# Mutating a minibinder against a DsrE family protein

The target was a DsrE family protein from Gammaproteobacteria, possibly one domain of a longer chain.

Target sequence: MHIAIATTWGPTDTTRATLPFLHARAAREQGDSVTLMLLHDAVLLANGDTAQDIVAFGPPPLGPIFDELAADPQVDVVVCTPCVKVRRIAEGDLHANTRLGTLGDFHRAIRENNATVANYG

Its site combined nonpolar side chains (Pro11, Leu44, Ile89), neutral polar ones (Thr12, Asn47, Thr50), acids (Asp41, Asp49, Asp53, Asp93) and the adjacent Arg87 and Arg88. The 66-residue binder faced it with helices 3 and 4 and nearby loops.

Starting binder: GEERRRELREVIRRIREALEREEYSDEIMLYVIRSTGYWDERMVKLKGRARKNILKILLRMAEDEQ

Folding the sequences together gives this model.
């Protein structure tokens, strides 16, 4: 099965920043493929090493989880292009194994995979 | 206007100094975030490497506006 997960939560809410990644990891542990779309302030999580210092109350640290998911060939981490541009995040500073994309790309992934959708907005 | 440009010049100076010294105090972060108005004040909650990375973004935005 495929799950499409969208999130808008950036580093100012460490728990909400982490939860979509925990959901993606849980889906992978159950054999599902994932599209994870970072929108709004969530794109800050993909800015350089920002995610490595995010430790929520209770959940494990985000950094290693993000690294694991981004390196997984069954996980497509899509970082919102206009969100990155307005925030002046340099493309060369994006987290390894992520890609720029749009809501159009996200919706296409939903249609092409008959995905279940989760929204952390 | 002229007052905003003066404000941005001071903000840019403070960000460059903070990045050069690698000193990201709560006071500096709050000043920069409030003075620019580009982001939510909750960004002052950021710690460690996130502070450096957000200051680089704010510097670029401030330089573009001035």
């Amino acid at each position: 099965m495929h799950i499409a997960i969208a999130t808008t939560w950036g580093p100012t809410d460490t728990t909400r920043a982490t939860l979509p990644f925990l959901h993606a990891r849980a889906a992978r542990e159950q054999g599902d493929s994932v599209t994870l779309m970072l929108l709004h302030d969530a794109v800050l999580l993909a800015n350089g090493d920002t995610a490595q210092d995010i430790v929520a109350f209770g959940p494990p640290p985000l950094g290693p989880i993000f690294d694991e998911l981004a390196a997984d060939p069954q996980v497509d981490v899509v970082v919102c292009t206009p969100c990155v541009k307005v925030r002046r995040i340099a493309e060369g500073d994006l987290h390894a194994n992520t890609r720029l994309g749009t809501l159009g790309d996200f919706h296409r992934a939903i249609r092409e995979n008959n995905a279940t959708v989760a929204n952390y907005g | 206007g002229e007052e905003r440009r003066r404000e941005l010049r001071e903000v840019i100076r403070r960000i460059r100094e903070a990045l050069e010294r690698e000193e990201y105090s709560d006071e500096i972060m709050l000043y920069v975030i409030r003075s620019t108005g580009y982001w939510d004040e909750r960004m002052v909650k950021l710690k460690g490497r996130a502070r450096k990375n957000i200051l680089k973004i704010l510097l670029r935005m401030a330089e573009d506006e001035q």

All structures and binding outcomes here were computed, not measured. Each design was compared with the parent sequence, the best one up to that point.

## Arg42→Phe

Arg42→Phe likely disfavored complex formation. The binder's Arg42, in helix 3, had rested against target Thr12. The aromatic replacement gave no reliable pose, leaving the cause unclear.

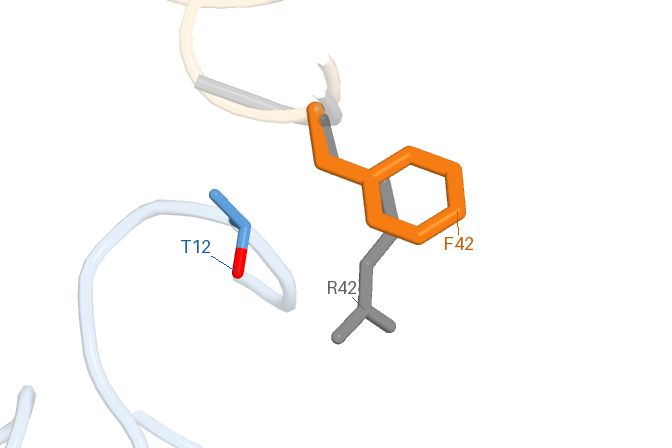
Arg42→Phe beside target Thr12, with the old side chain gray, the new one orange and target residues blue. Only one of the repeated predictions is pictured each time, with dashes for its possible hydrogen bonds; the discussion ignores those that don't recur across predictions.

## Met43→Pro + Leu46→Pro

When Met43→Pro + Leu46→Pro was modeled, the complex was destabilized. Met43 in helix 3 had lain against target Thr12 and Leu44, and Leu46 in the next loop against target Pro11. The variant could not be placed confidently. Proline restricts the backbone and lacks an amide hydrogen, so either mutation may have distorted this segment.

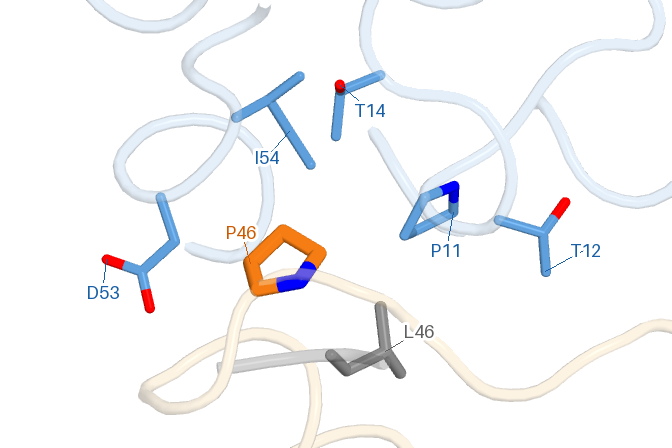
Leu46→Pro near target Pro11, Thr12 and Thr14.

## Arg49→Tyr + Ile57→Trp

Following Arg49→Tyr + Ile57→Trp, predicted binding was greatly impaired. In helix 4, Arg49 had formed salt bridges with target Asp49 and Asp53, while Ile57 contacted target Arg87 and Ile89. No dependable pose emerged; lost charge, added bulk or both could have been responsible.

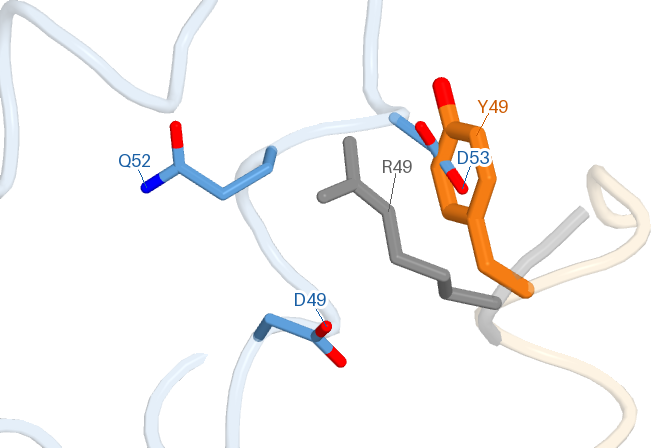
Arg49→Tyr, overlaid on the parent's pose, with target Asp49, Gln52 and Asp53.

## Lys47→Glu + Asn53→Ala

After Lys47→Glu + Asn53→Ala, the binder was predicted to bind more loosely. Its loop residue Lys47 had only grazed target Asp53, but Asn53 in helix 4 had hydrogen-bonded to target Asp49 and Thr50. The new pose was uncertain. Alanine's side chain cannot make those bonds, though glutamate near an acidic patch may also have hurt.

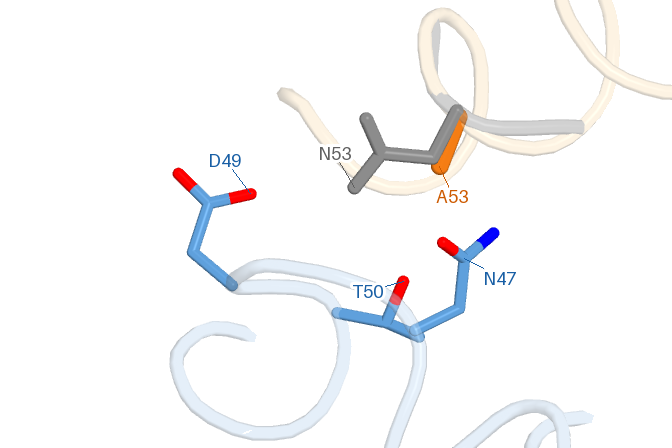
Asn53→Ala, overlaid on the parent's pose, with target Asn47, Asp49 and Thr50.

## Leu46→Arg + Arg49→Lys

Leu46→Arg + Arg49→Lys likely disfavored complex formation strongly, and no trustworthy pose was found. Lysine preserved the positive charge facing target Asp49 and Asp53, whereas arginine put a charge where leucine had met nonpolar target Pro11. Position 46 was thus the likelier cause, although the mutations were not separated.

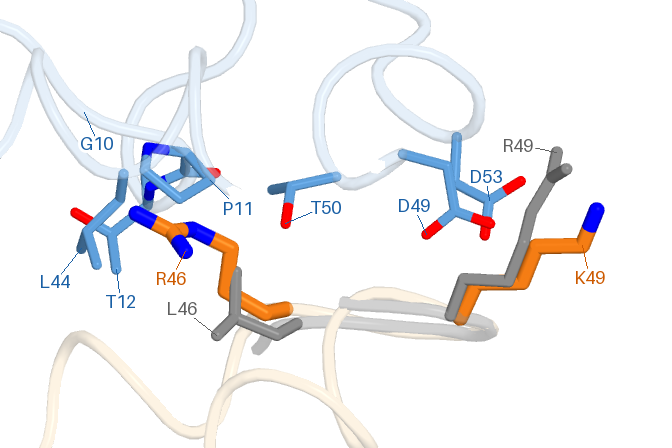
Leu46→Arg + Arg49→Lys, overlaid on the parent's pose, with target Pro11, Leu44, Asp49 and Asp53.

## Lys47→Arg

When Lys47→Arg was modeled, the complex was essentially unaffected. Either side chain merely brushed target Asp53, as expected of a peripheral position. The backbone of binder Ala50 gained a hydrogen bond to that aspartate, while binder Met43 and Arg49 lost packing against target Leu44 and Asp53, respectively.

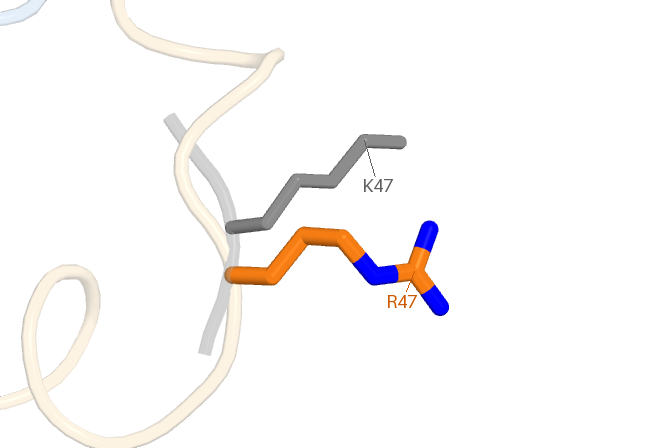
Lys47→Arg, with no target residue close enough to be drawn.

## Ile57→Gln

Following Ile57→Gln, predicted binding was about unchanged. Glutamine kept isoleucine's packing against target Arg87 and Ile89 and added hydrogen bonds to target Asn47 and the Arg87 backbone. Such bonds may only repay the cost of taking an amide out of water. The parent sequence was retained.

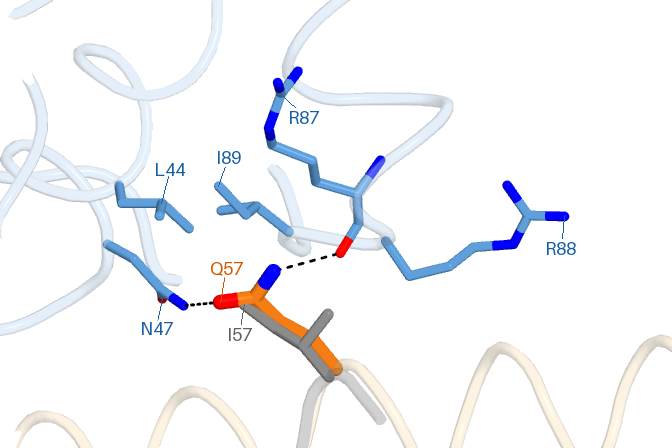
Ile57→Gln among target Asn47, Arg87 and Ile89.

## Ile57→Asn

After Ile57→Asn, the binder was predicted to bind tighter. In place of isoleucine's contacts with target Arg87 and Ile89, asparagine hydrogen-bonded to target Asn47 and the Arg88 backbone and lay against Arg88. Since glutamine had brought no gain, the shorter reach probably positioned the amide better.

Elsewhere, binder Arg42 gained a salt bridge to target Asp41 while approaching the like-charged Arg87, and binder Trp39 lost its packing on target Leu44. This design became the parent sequence.

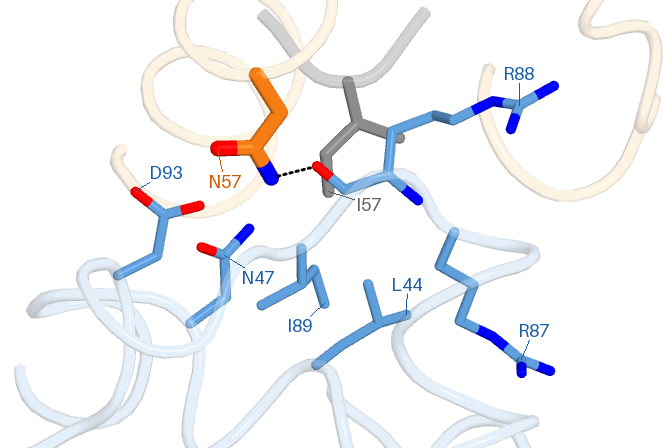
Ile57→Asn among target Asn47, Arg87, Arg88 and Ile89.

## Arg49→Lys + Met61→Tyr

Arg49→Lys + Met61→Tyr likely favored complex formation. Lysine kept the salt bridge to target Asp49 and the backbone hydrogen bond to target Asp53, but lost the salt bridge to the latter. Further along helix 4, tyrosine replaced methionine against target Arg88, where an aromatic ring could suit the flat, cationic guanidinium group. Neither mutation could be credited alone, and both were carried forward.

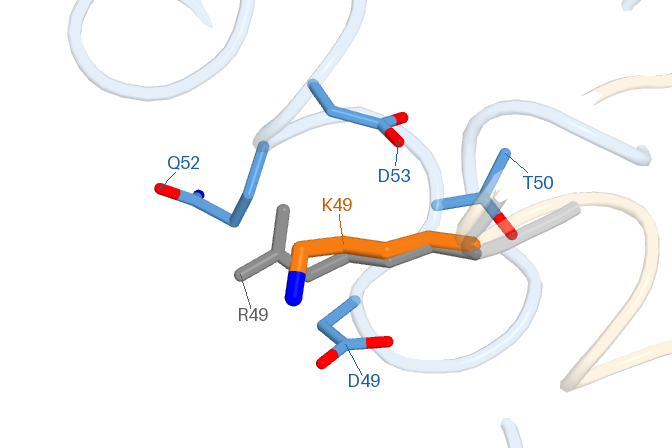
Arg49→Lys facing target Asp49, Gln52 and Asp53.

## Gly48→Asp + Tyr61→Glu

When Gly48→Asp + Tyr61→Glu was modeled, the complex was severely destabilized and its pose became unreliable. Gly48, in the binder's loop, had scarcely reached target Asp53; aspartate there may have caused repulsion or strained the turn. Glutamate might have paired with target Arg88, but it removed the ring that had rested there.

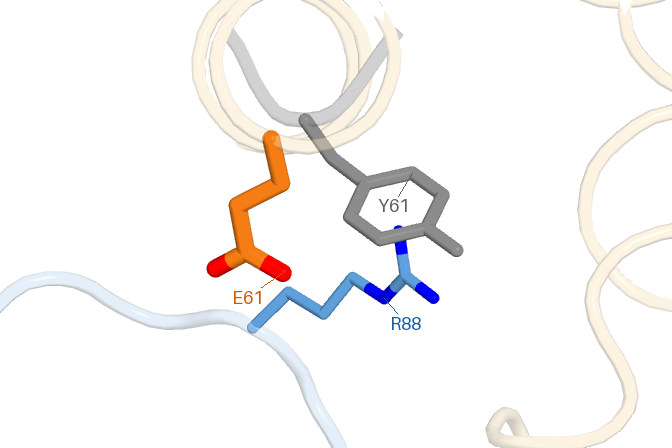
Tyr61→Glu beside target Arg88.

## Asp40→Glu + Lys45→Val

Following Asp40→Glu + Lys45→Val, modeled binding stayed about the same. Binder loop position 40 remained an acid close to target Asp41, leaving that like-charge pairing unresolved. Position 45 in helix 3 hardly met target Thr12 with either side chain. Neither mutation was kept.

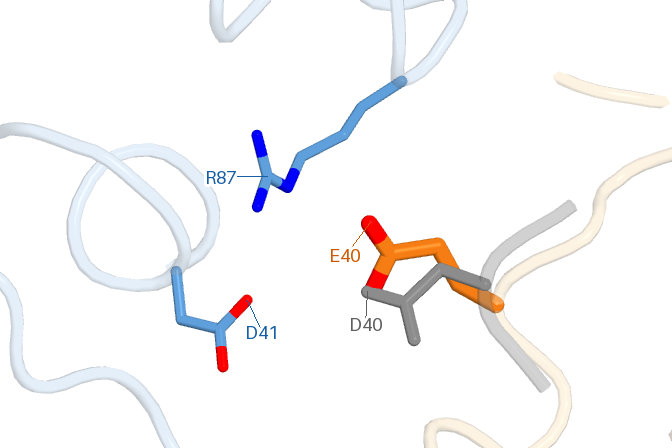
Asp40→Glu near target Asp41 and Arg87.

## Leu46→Glu + Tyr61→Phe

After Leu46→Glu + Tyr61→Phe, the binder was expected to bind far more loosely, and no credible pose was found. Leu46 had covered target Pro11 and Leu44, a poor environment for a carboxylate. Phenylalanine retained a ring for target Arg88 and seemed the milder change, though a role for the missing hydroxyl could not be excluded.

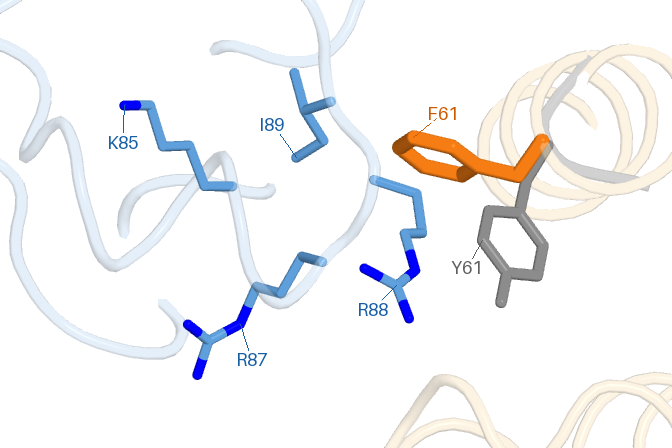
Tyr61→Phe, overlaid on the parent's pose, with target Arg87, Arg88 and Ile89.

## Lys52→Arg

Lys52→Arg likely favored complex formation. This helix 4 position formed a salt bridge with target Asp49 both before and after. Guanidinium can engage a carboxylate with better geometry than lysine's amine, but the contacts themselves did not explain the gain. The mutation joined the parent sequence.

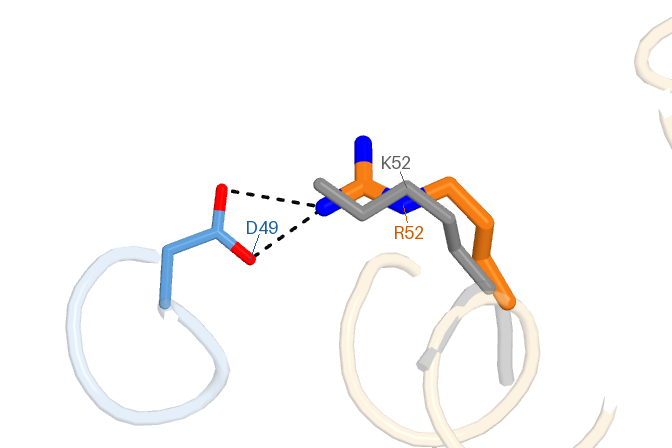
Lys52→Arg beside target Asp49.

## Asn53→Met

When Asn53→Met was modeled, the complex was greatly destabilized. The binder's asparagine had hydrogen-bonded to target Asp49, Thr50 and the Asn47 backbone. Methionine only leaned on target Asn47, Gly48 and Asp93, and binder Lys49 lost its salt bridge to target Asp49. Together with the alanine design, this suggested that nonpolar packing could not replace the amide's bonds.

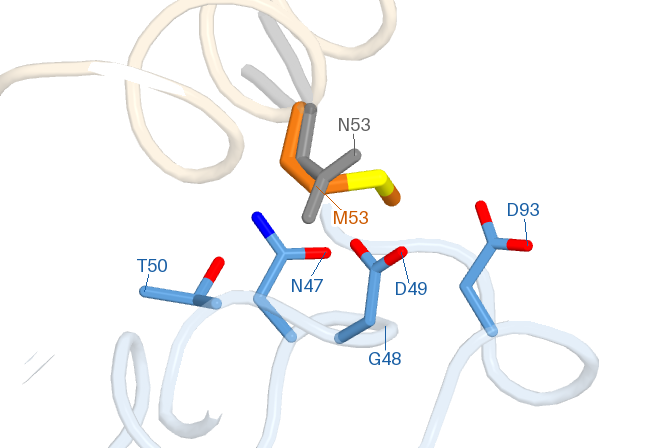
Asn53→Met among target Asn47, Gly48, Asp49, Thr50 and Asp93.

## Arg9→Glu + Leu46→Pro

Following Arg9→Glu + Leu46→Pro, predicted binding was sharply impaired. Position 9, in helix 1, had no persistent target contact with either residue. Proline at 46 still met target Pro11 but exchanged target Leu44 for Thr12. That shift was the more direct explanation, although the charge reversal could have affected the binder's fold.

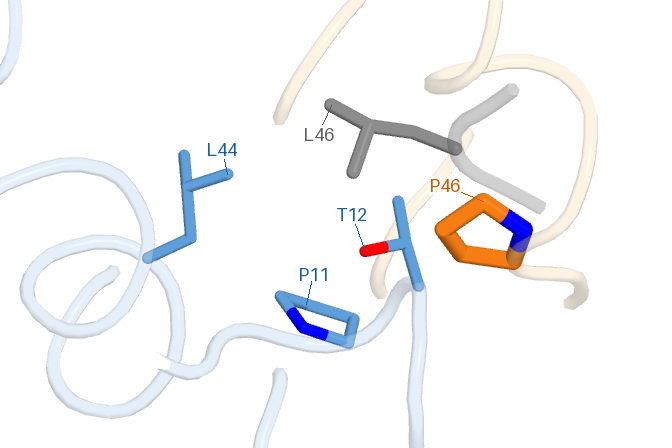
Leu46→Pro with target Pro11, Thr12 and Leu44.

## Leu46→Pro

After Leu46→Pro alone, the binder was predicted to bind much more loosely, so this mutation sufficed without Arg9→Glu. Proline again touched target Pro11 and Thr12 but missed Leu44, and binder Lys49 lost its salt bridge to target Asp49. New contacts from helix 3 to target Thr12 did not compensate. Leucine's reach and backbone freedom probably both mattered.

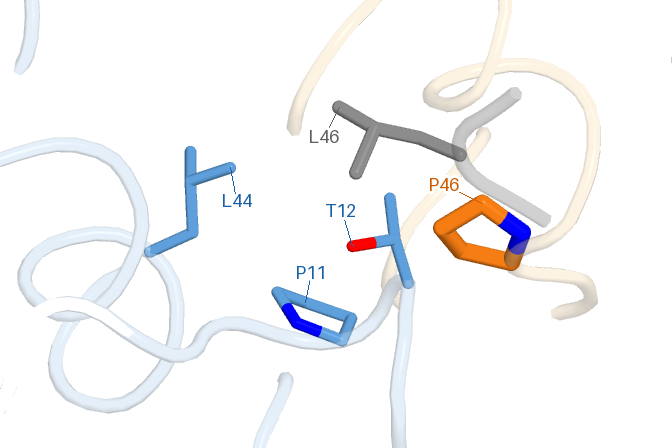
Leu46→Pro as a single mutation, with target Pro11, Thr12 and Leu44.

## The final design

The best design combined Arg49→Lys + Lys52→Arg + Ile57→Asn + Met61→Tyr, all in helix 4. It was predicted to bind far better than the starting binder, with a confidently modeled interface.

Final binder: GEERRRELREVIRRIREALEREEYSDEIMLYVIRSTGYWDERMVKLKGKARRNILKNLLRYAEDEQ

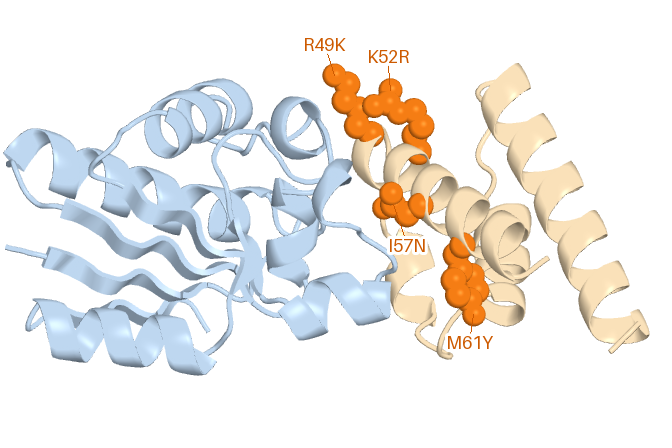
The final complex, with the target pale blue, the binder pale orange and side chains differing from the start as orange spheres.

## What this target wants

The predictions favored nonpolar cover for target Pro11 and Leu44, supplied by binder Leu46 with Met43, Ala50 and Ile54. Target Asp49 was best matched by positive side chains, lysine at binder position 49 and arginine at 52. The polar stretch around target Asn47 favored short amides: binder Asn53 bonded to target Asn47, Asp49 and Thr50, and binder Asn57 ended up bonded to target Asn47 and Asp93.

Target Arg88 was flanked by binder Leu58 and Tyr61, although tyrosine's benefit was never isolated. Binder Arg42 and Arg60 added salt bridges to target Asp41 and Asp93, respectively.

The predictions argued most clearly against proline at binder position 46, methionine at 53 and phenylalanine at 42. Evidence from paired mutations also cautioned against charge at 46, proline at 43, alanine at 53, large aromatics at 49 or 57, and acids at 47, 48 or 61.